# Side-chain choices for a minibinder against a recombinase catalytic domain

Target, a resolvase/invertase-type recombinase catalytic domain-containing protein (possibly one domain of it): MKIQKPPETLHAPRLKAIDRFQVVVYLAKTDSRFPELEMRSCEQYAHAFNWGVSLTVVDDDFETPPERRSNLQVALQRVKDQRAGAILIASKAAISPIDGEYEEFARQVEKAGGFLQVTRR

Starting minibinder, 72 residues: SNDLYFYYDDRGEPHLLTEAQSDEYRALFREFAGLGREVRRTGDSEVEAAIKEAADAYNARMQEIRDEANRQ

Computed backbone of the complex, before any changes:
């Protein structure tokens, strides 16, 4: 038996479409240029696994600590909301050159129910 | 979480998944994410290969769930 079309508004619970495994691509601009190579690395990684990229976000204030970067926190929220299962980054430097900051953010993604994946080795 | 899950058929009409199908979808999502966490923790190339295999299985199972729901 088919269920009626979901109404155009649902207040709670949230409606979620089933799909391929979804990820967020996170990019950090380290200069005035868009990080095209980094973006392509993340897209190629997702393509290789047949993952859907539901959101790509870019911060241009990479010297701000991770917990205060608005777009990084948007990515983390997507994982908390179960709208994405992973955050893809081209290298650890996109989060921080400081290992402690990187590891803390990775733990936050794990606590949220997902994982942080580096696409370049 | 008691989120409702659905799929769009070929005509663009949404169809809700059953409770059992939604439970299975949530379980598959958690299992896959757990493998990803283990890859990060260990860096083990054999675990990374397992995530590729799990990703293929996850996607295949999601398609089966969509196909089954479409027939209901």
């Amino acid at each position: 038996m088919k269920i009626q079309k979901p109404p155009e508004t649902l207040h709670a619970p949230r409606l979620k479409a089933i799909d391929r495994f979804q990820v967020v691509v996170y990019l950090a601009k380290t200069d005035s240029r868009f990080p095209e190579l980094e973006m392509r690395s993340c897209e190629q990684y997702a393509h290789a696994f047949n993952w859907g990229v539901s959101l790509t976000v870019v911060d241009d204030d990479f010297e701000t600590p991770p917990e205060r970067r608005s777009n990084l926190q948007v990515a983390l929220q997507r994982v908390k909301d179960q709208r994405a299962g992973a955050i893809l980054i081209a290298s650890k430097a996109a989060i921080s050159p400081i290992d402690g900051e990187y590891e803390e953010f990775a733990r936050q993604v794990e606590k949220a129910g997902g994982f942080l994946q580096v696409t370049r080795r | 979480s008691n989120d409702l899950y659905f799929y769009y058929d070929d005509r663009g009409e949404p169809h809700l998944l059953t409770e059992a199908q939604s439970d299975e979808y949530r379980a598959l999502f958690r299992e896959f994410a757990g493998l990803g966490r283990e890859v990060r923790r260990t860096g083990d190339s054999e675990v990374e290969a397992a995530i590729k295999e799990a990703a293929d299985a996850y996607n295949a199972r999601m398609q089966e769930i969509r196909d089954e729901a479409n027939r209901q």

The site had three parts. The binder's first strand paired with the target backbone along R14, K16 and I18. Both binder helices covered an aromatic patch formed by target F21, F49, W51 and F115, and helix 1 also reached an acidic surface at target E103 and E110.

None of these binders was made or tested, so all structures and binding effects are predictions. Each mutant was built on the running best, initially the starting design, and compared with it. Below, target residues are labelled as such, and all others belong to the binder.

## The paired strand and the two helices

In L4E+R37Q, the original leucine lay against target P13 and L15, and the arginine against target E110 and F115. This mutant was expected to bind about as well as the start, which remained the running best. E4 kept the backbone pairing but lost target L15, while Q37 added a hydrogen bond to the backbone of target G114. A loss and a gain may have cancelled, or neither may have mattered much.

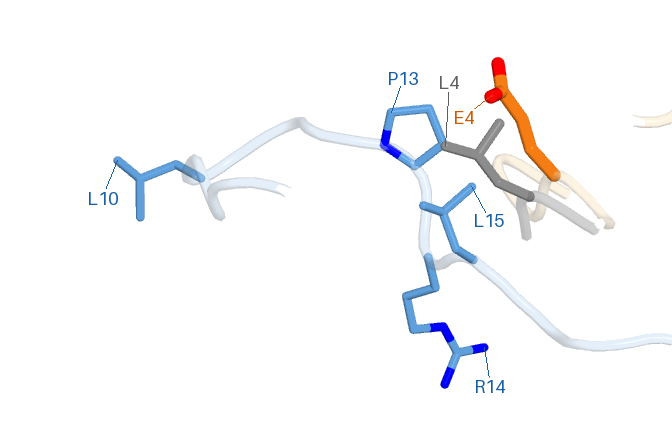
L4E beside target P13, R14 and L15, with the old side chain gray, the new one orange and target residues blue. Here and below, any dashes link polar atoms that lie close in one sampled model; only those that persist from model to model count as bonds in the text.

R37Q+M62I combined the same mutation beside target E110 and F115 with one in helix 2, where M62 only grazed target I18 and D19. The result was expected to be a much stronger binder and became the running best. Q37 hydrogen-bonded to the backbone of target E110 and G114, I62 settled against target D19, and R41 gained a salt bridge to target E110. Glutamine's amide suits exposed backbone, and the less flexible isoleucine may have packed more steadily, but neither mutation was tried alone.

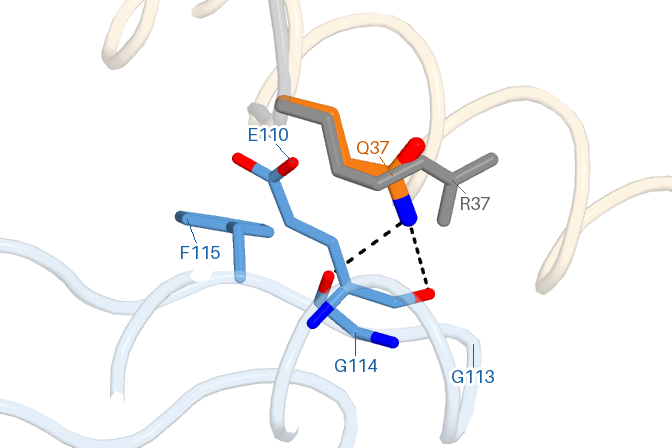
R37Q with target E110, G114 and F115.

Y58K replaced a helix 2 tyrosine that rested on target R20 and F21. The prediction was a far weaker binder. K58 found no lasting partner, and a new hydrogen bond from Y25 to the backbone of target D19 did not compensate. The broad ring probably supplied packing that a flexible, charged chain could not.

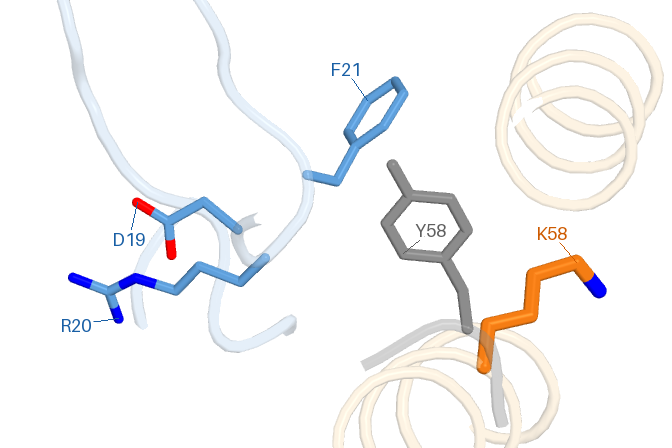
Y58K near target D19, R20 and F21.

D3E+F6Y altered the first strand, where D3 formed a salt bridge with target K16 and F6 lay along target L15, K16 and A17. This pair was expected to weaken binding. Both new residues kept those contacts, so the local picture offered no explanation. Farther off, the binder gained packing on target I3 and K5, but lost the R41 salt bridge and the contact between N59 and target R20.

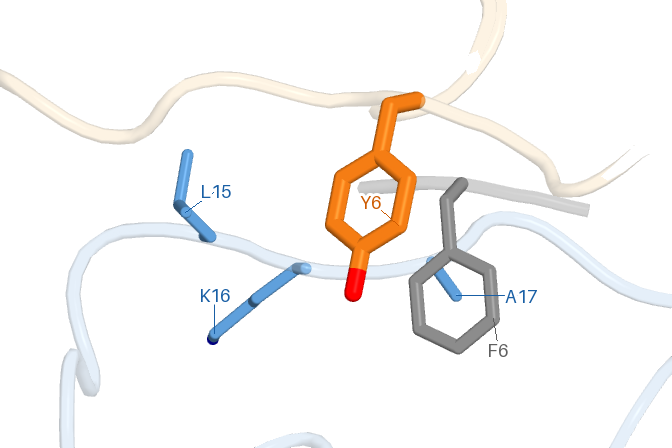
F6Y alongside target L15, K16 and A17.

## Helix 1 and its surroundings

Q37I+R40F exchanged two polar residues for hydrophobic ones. Q37 had bonded to the backbone of target E110 and G114, while R40 had formed salt bridges with target E103 and E110 and leaned on target A106 and L116. A weaker binder was expected. I37 packed against target E110, G114 and F115, but F40 made no stable contact. Losing both charge pairing and hydrogen bonds was the likely cost.

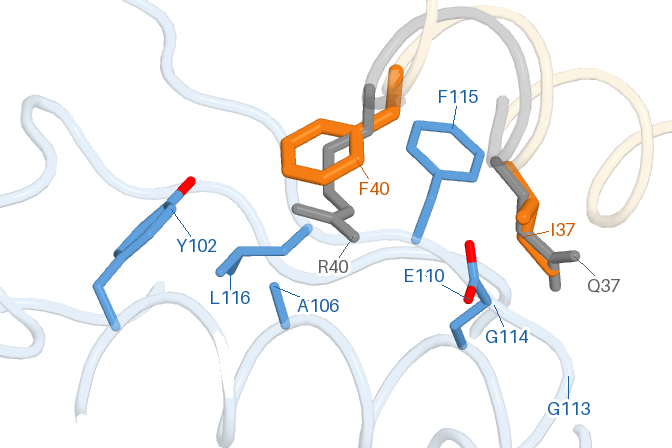
R40F and Q37I among target A106, E110, G114, F115 and L116.

E24Q+E46A removed a negative charge from each helix, at positions with no consistent target contact. The mutant was predicted to be a weaker binder. Neither replacement engaged the target, and I65 gained packing on target I18, so the contacts did not account for the result.

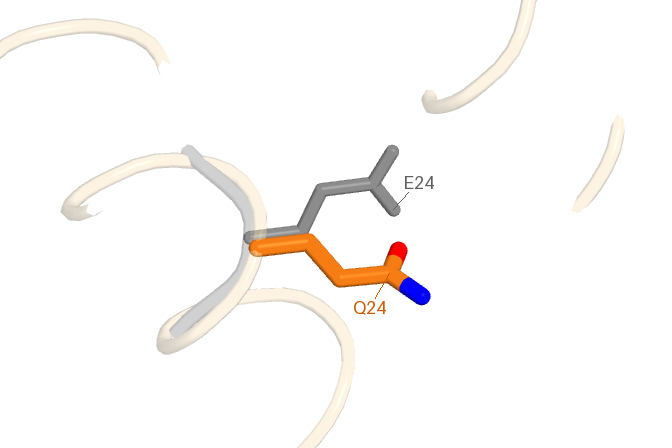
E24Q, with no target residue near enough to draw.

D3E+F29I changed the aspartate paired with target K16 and a phenylalanine that touched target Q82, A84 and G85. Binding was expected to be weaker. E3 formed salt bridges with target R14 and K16, whereas I29 no longer held on to the target. Isoleucine may have lacked the ring's reach, although D3E had appeared in another weaker prediction and could have shared the blame.

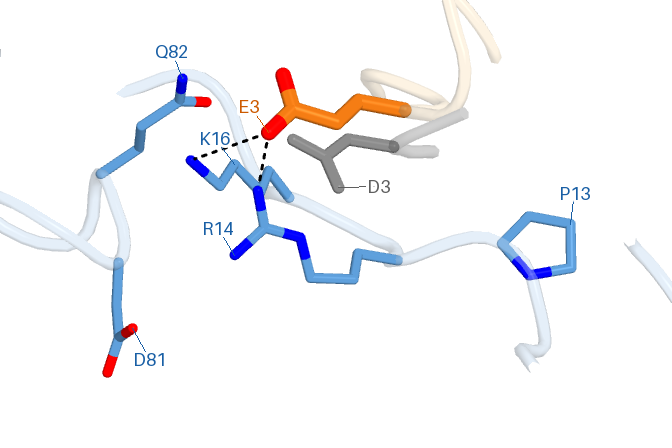
D3E with target P13, R14 and K16.

With L4M+R40H, the residues replaced were the leucine on target P13 and L15 and the arginine bridging target E103 and E110. The design was expected to be a weaker binder. M4 preserved leucine's contacts, but H40 offered only a hydrogen bond to the backbone of target L116. Histidine is shorter and mostly uncharged, which made the missing salt bridges the more plausible cause.

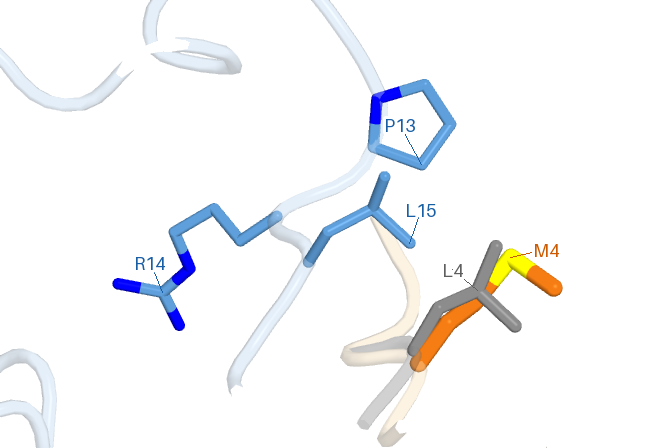
L4M next to target P13, R14 and L15.

V39F+R66D involved two marginal contacts, V39 with target Q117 and R66 with target I18. It gave a weaker predicted binder. F39 did pack against target Q117, but D66 had no steady partner, F29 lost target A84, and N59 stopped packing on target R20. Placing an acid in the neighbourhood of target D19 may also have been unfavorable.

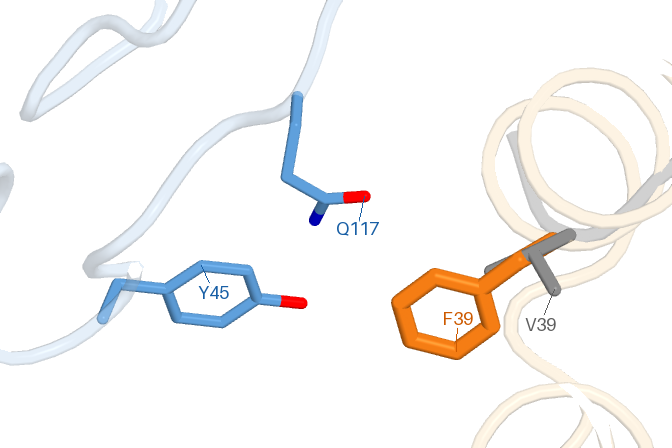
V39F near target Y45 and Q117.

G36S added a side chain where glycine had just brushed target F115. This single mutation was expected to make a much weaker binder. S36 pressed against that ring, and R40 lost its packing on target A106. Glycine probably let helix 1 approach so closely that even serine disturbed the fit.

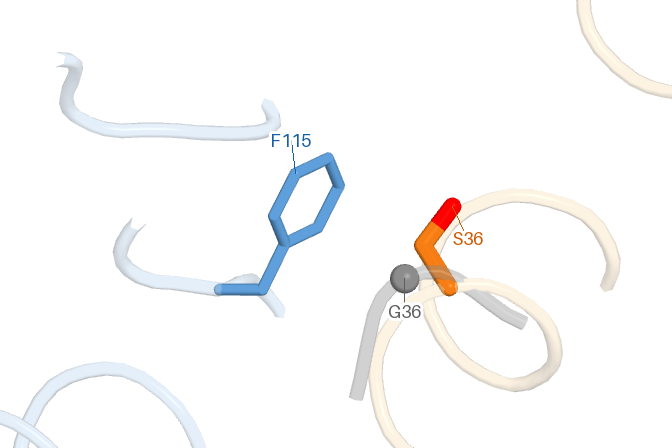
G36S facing target F115.

## The binder's N-terminus, the aromatic patch and the rim

N2L+F32V replaced an asparagine resting on target P13 and a phenylalanine lying against target F21 and W51. Predicted binding was essentially unchanged, and neither mutation was carried forward. L2 made a backbone hydrogen bond with target R14, while V32 kept target F21 but lost target W51. The large ring at position 32 seemed dispensable, though the paired mutations could have masked each other.

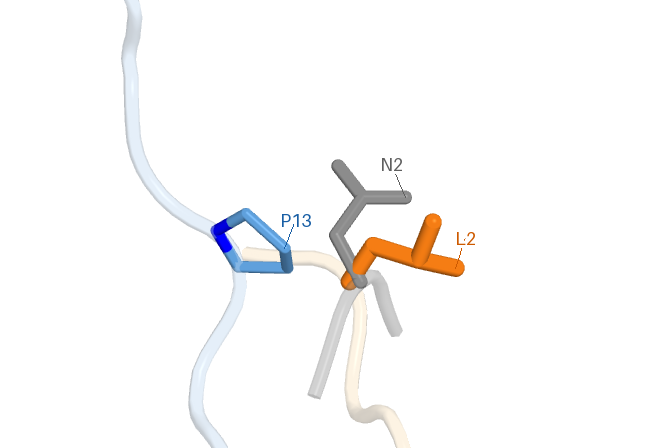
N2L beside target P13.

Q37Y+I51W introduced aromatic residues where Q37 bonded to the backbone of target E110 and G114 and I51 touched target F49. Together they were expected to yield a weaker binder. The new tryptophan reached target F49, W51 and F115, but Y37 only skimmed target E110. R40 also lost its salt bridge to target E103, and F29 lost target A84 and G85, suggesting that the added bulk had shifted helix 1.

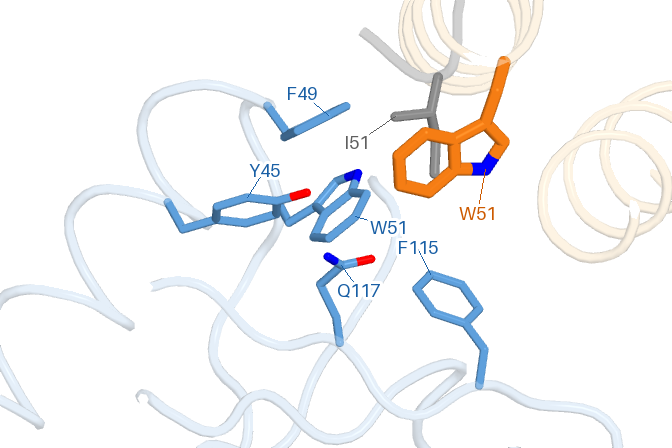
Binder I51W among target Y45, F49, W51 and F115.

In N2V+R66H, the asparagine had contacted target P13 and the arginine had lightly touched target I18. The expected result was weaker binding. V2 made a backbone hydrogen bond with target R14, H66 stayed at the fringe of target I18, and N59 lost its packing on target R20. These small shifts pointed to no clear cause.

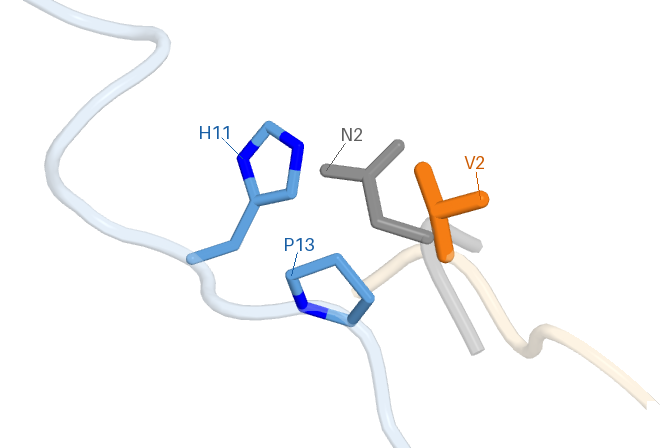
N2V with target H11 and P13.

L4R+Y25F put a charge in place of the leucine on target P13 and L15, and removed the hydroxyl from a tyrosine on target I18. A far weaker binder was predicted. R4 retained the backbone pairing but none of leucine's packing, and neighbouring Y5 lost target I18. Since F25 kept its contact, poorer packing along the strand was the likelier explanation, though Y25F could not be excluded.

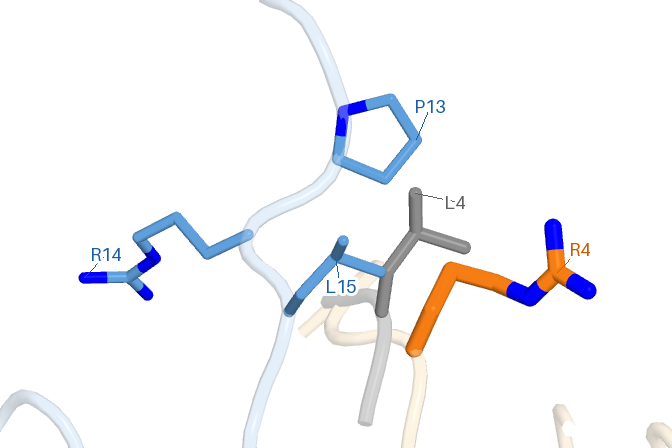
L4R alongside target P13, R14 and L15.

R26H changed a helix 1 residue that had no regular contact with the target. It was expected to be a weaker binder than the running best. H26 gained a hydrogen bond to target Q82, which left the decline unexplained and showed that an added contact need not improve a prediction.

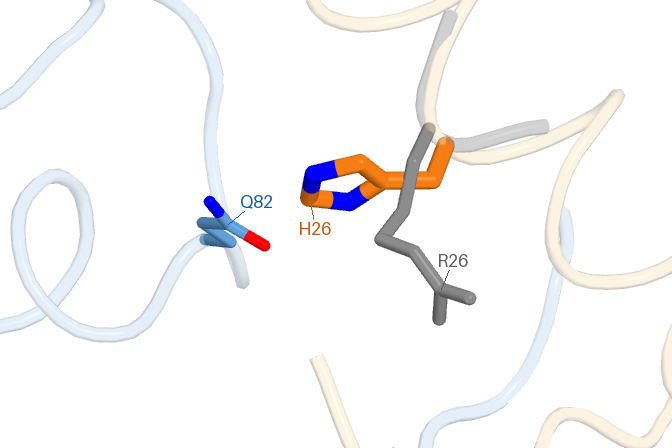
R26H near target Q82.

Y7L+I51L placed leucines where the tyrosine met target I18 and the isoleucine met target F49. This mutant was expected to be a stronger binder, so both mutations joined R37Q+M62I in the running best. L7 scarcely reached target I18 and L51 stayed on target F49, while N2 lost target P13 and F29 lost target A84. The contacts did not explain the gain. Leucine suits a helix better than isoleucine does, which may have helped at position 51, but neither mutation was isolated.

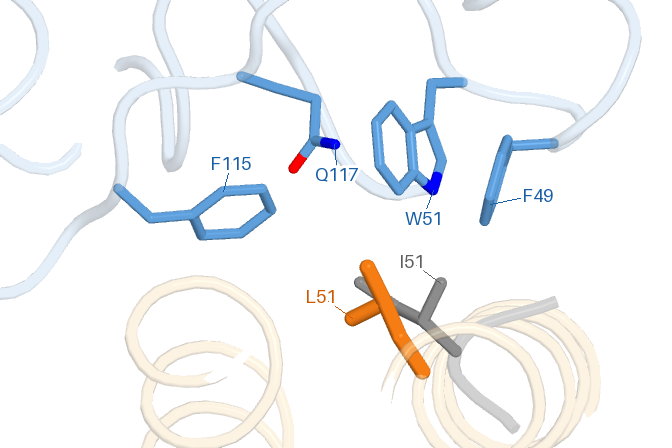
Binder I51L with target F49, W51 and F115.

## The target-facing side of helix 1

R40A shortened the arginine that paired with target E103 and E110 and lay across target A106 and L116. Predicted binding became much weaker. A40 made only glancing contact with target L116 and Q117. As a single mutation, it gave direct support to the idea that arginine's charge and reach mattered here.

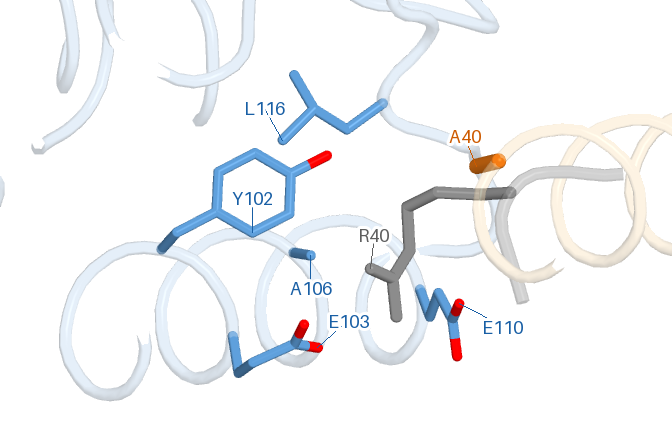
R40A opposite target E103, A106, E110 and L116.

R40Y put a large polar ring in place of that same arginine between target E103 and E110. The mutant was expected to be a far weaker binder. Y40 hydrogen-bonded to target Y102 and E103 and packed against target Y102 and A106. Neutral contacts apparently could not replace the salt bridges, a reading that also fitted phenylalanine, histidine and alanine at this position.

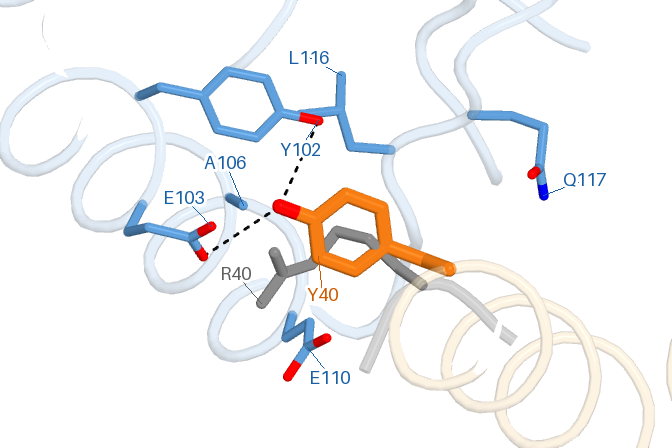
R40Y among target Y102, E103, A106 and E110.

F32V, on its own, trimmed the ring that sat against target F21 and W51. A much stronger binder was expected, and the mutation was kept. V32 packed against target F21 and F115, while L51 gained contact with target W51. The smaller residue may have let both helices fit more closely around the aromatic patch. The contrast with N2L+F32V could have reflected either a cost of N2L or a need for the Y7L+I51L background.

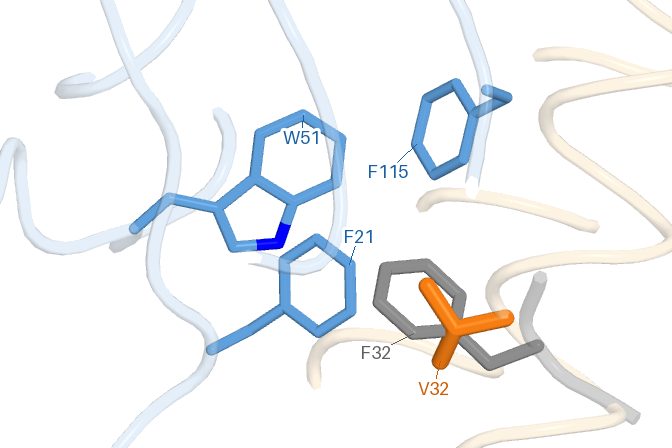
F32V beside target F21, W51 and F115.

## The whole interface

The best design overall carried Y7L+F32V+R37Q+I51L+M62I. It was expected to be a far stronger binder than the start, and its interface was modelled with confidence.

Its sequence: SNDLYFLYDDRGEPHLLTEAQSDEYRALFREVAGLGQEVRRTGDSEVEAALKEAADAYNARIQEIRDEANRQ

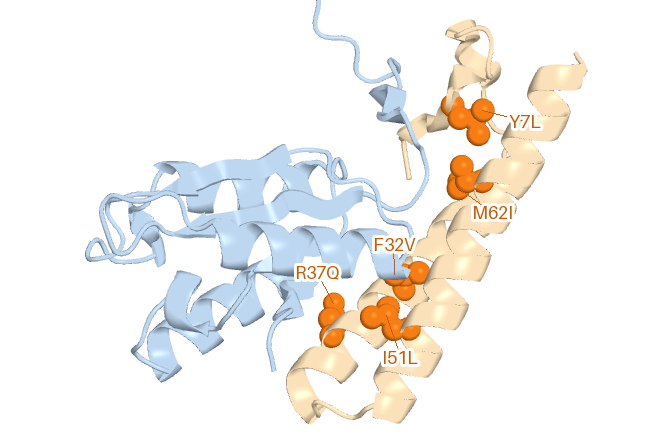
The final complex, with the target pale blue, the binder pale orange and side chains that differ from the start as orange spheres.

Along the strand, the predictions favored backbone pairing supported by hydrophobic side chains, with L4, Y5 and F6 covering target P13 to I18. At the acidic surface they favored long, positive residues, above all R40 between target E103 and E110, with R41 alongside. Nearby, the best designs had a glutamine at 37 bonding to target backbone and a glycine at 36 leaving room for target F115.

Over the aromatic patch, the preferred combination was modest aliphatic residues, V32 and L51, flanked by the rings of F29 and Y58, with I62 against target I18 and D19. The clearest things to avoid were a neutral residue at 40, even a small side chain at 36, and lysine in place of the ring at 58. Paired mutations also argued, less directly, against arginine at 4 and bulky aromatics at 37 and 51. Overall, the predictions favored matching charge and shape over simply adding contacts.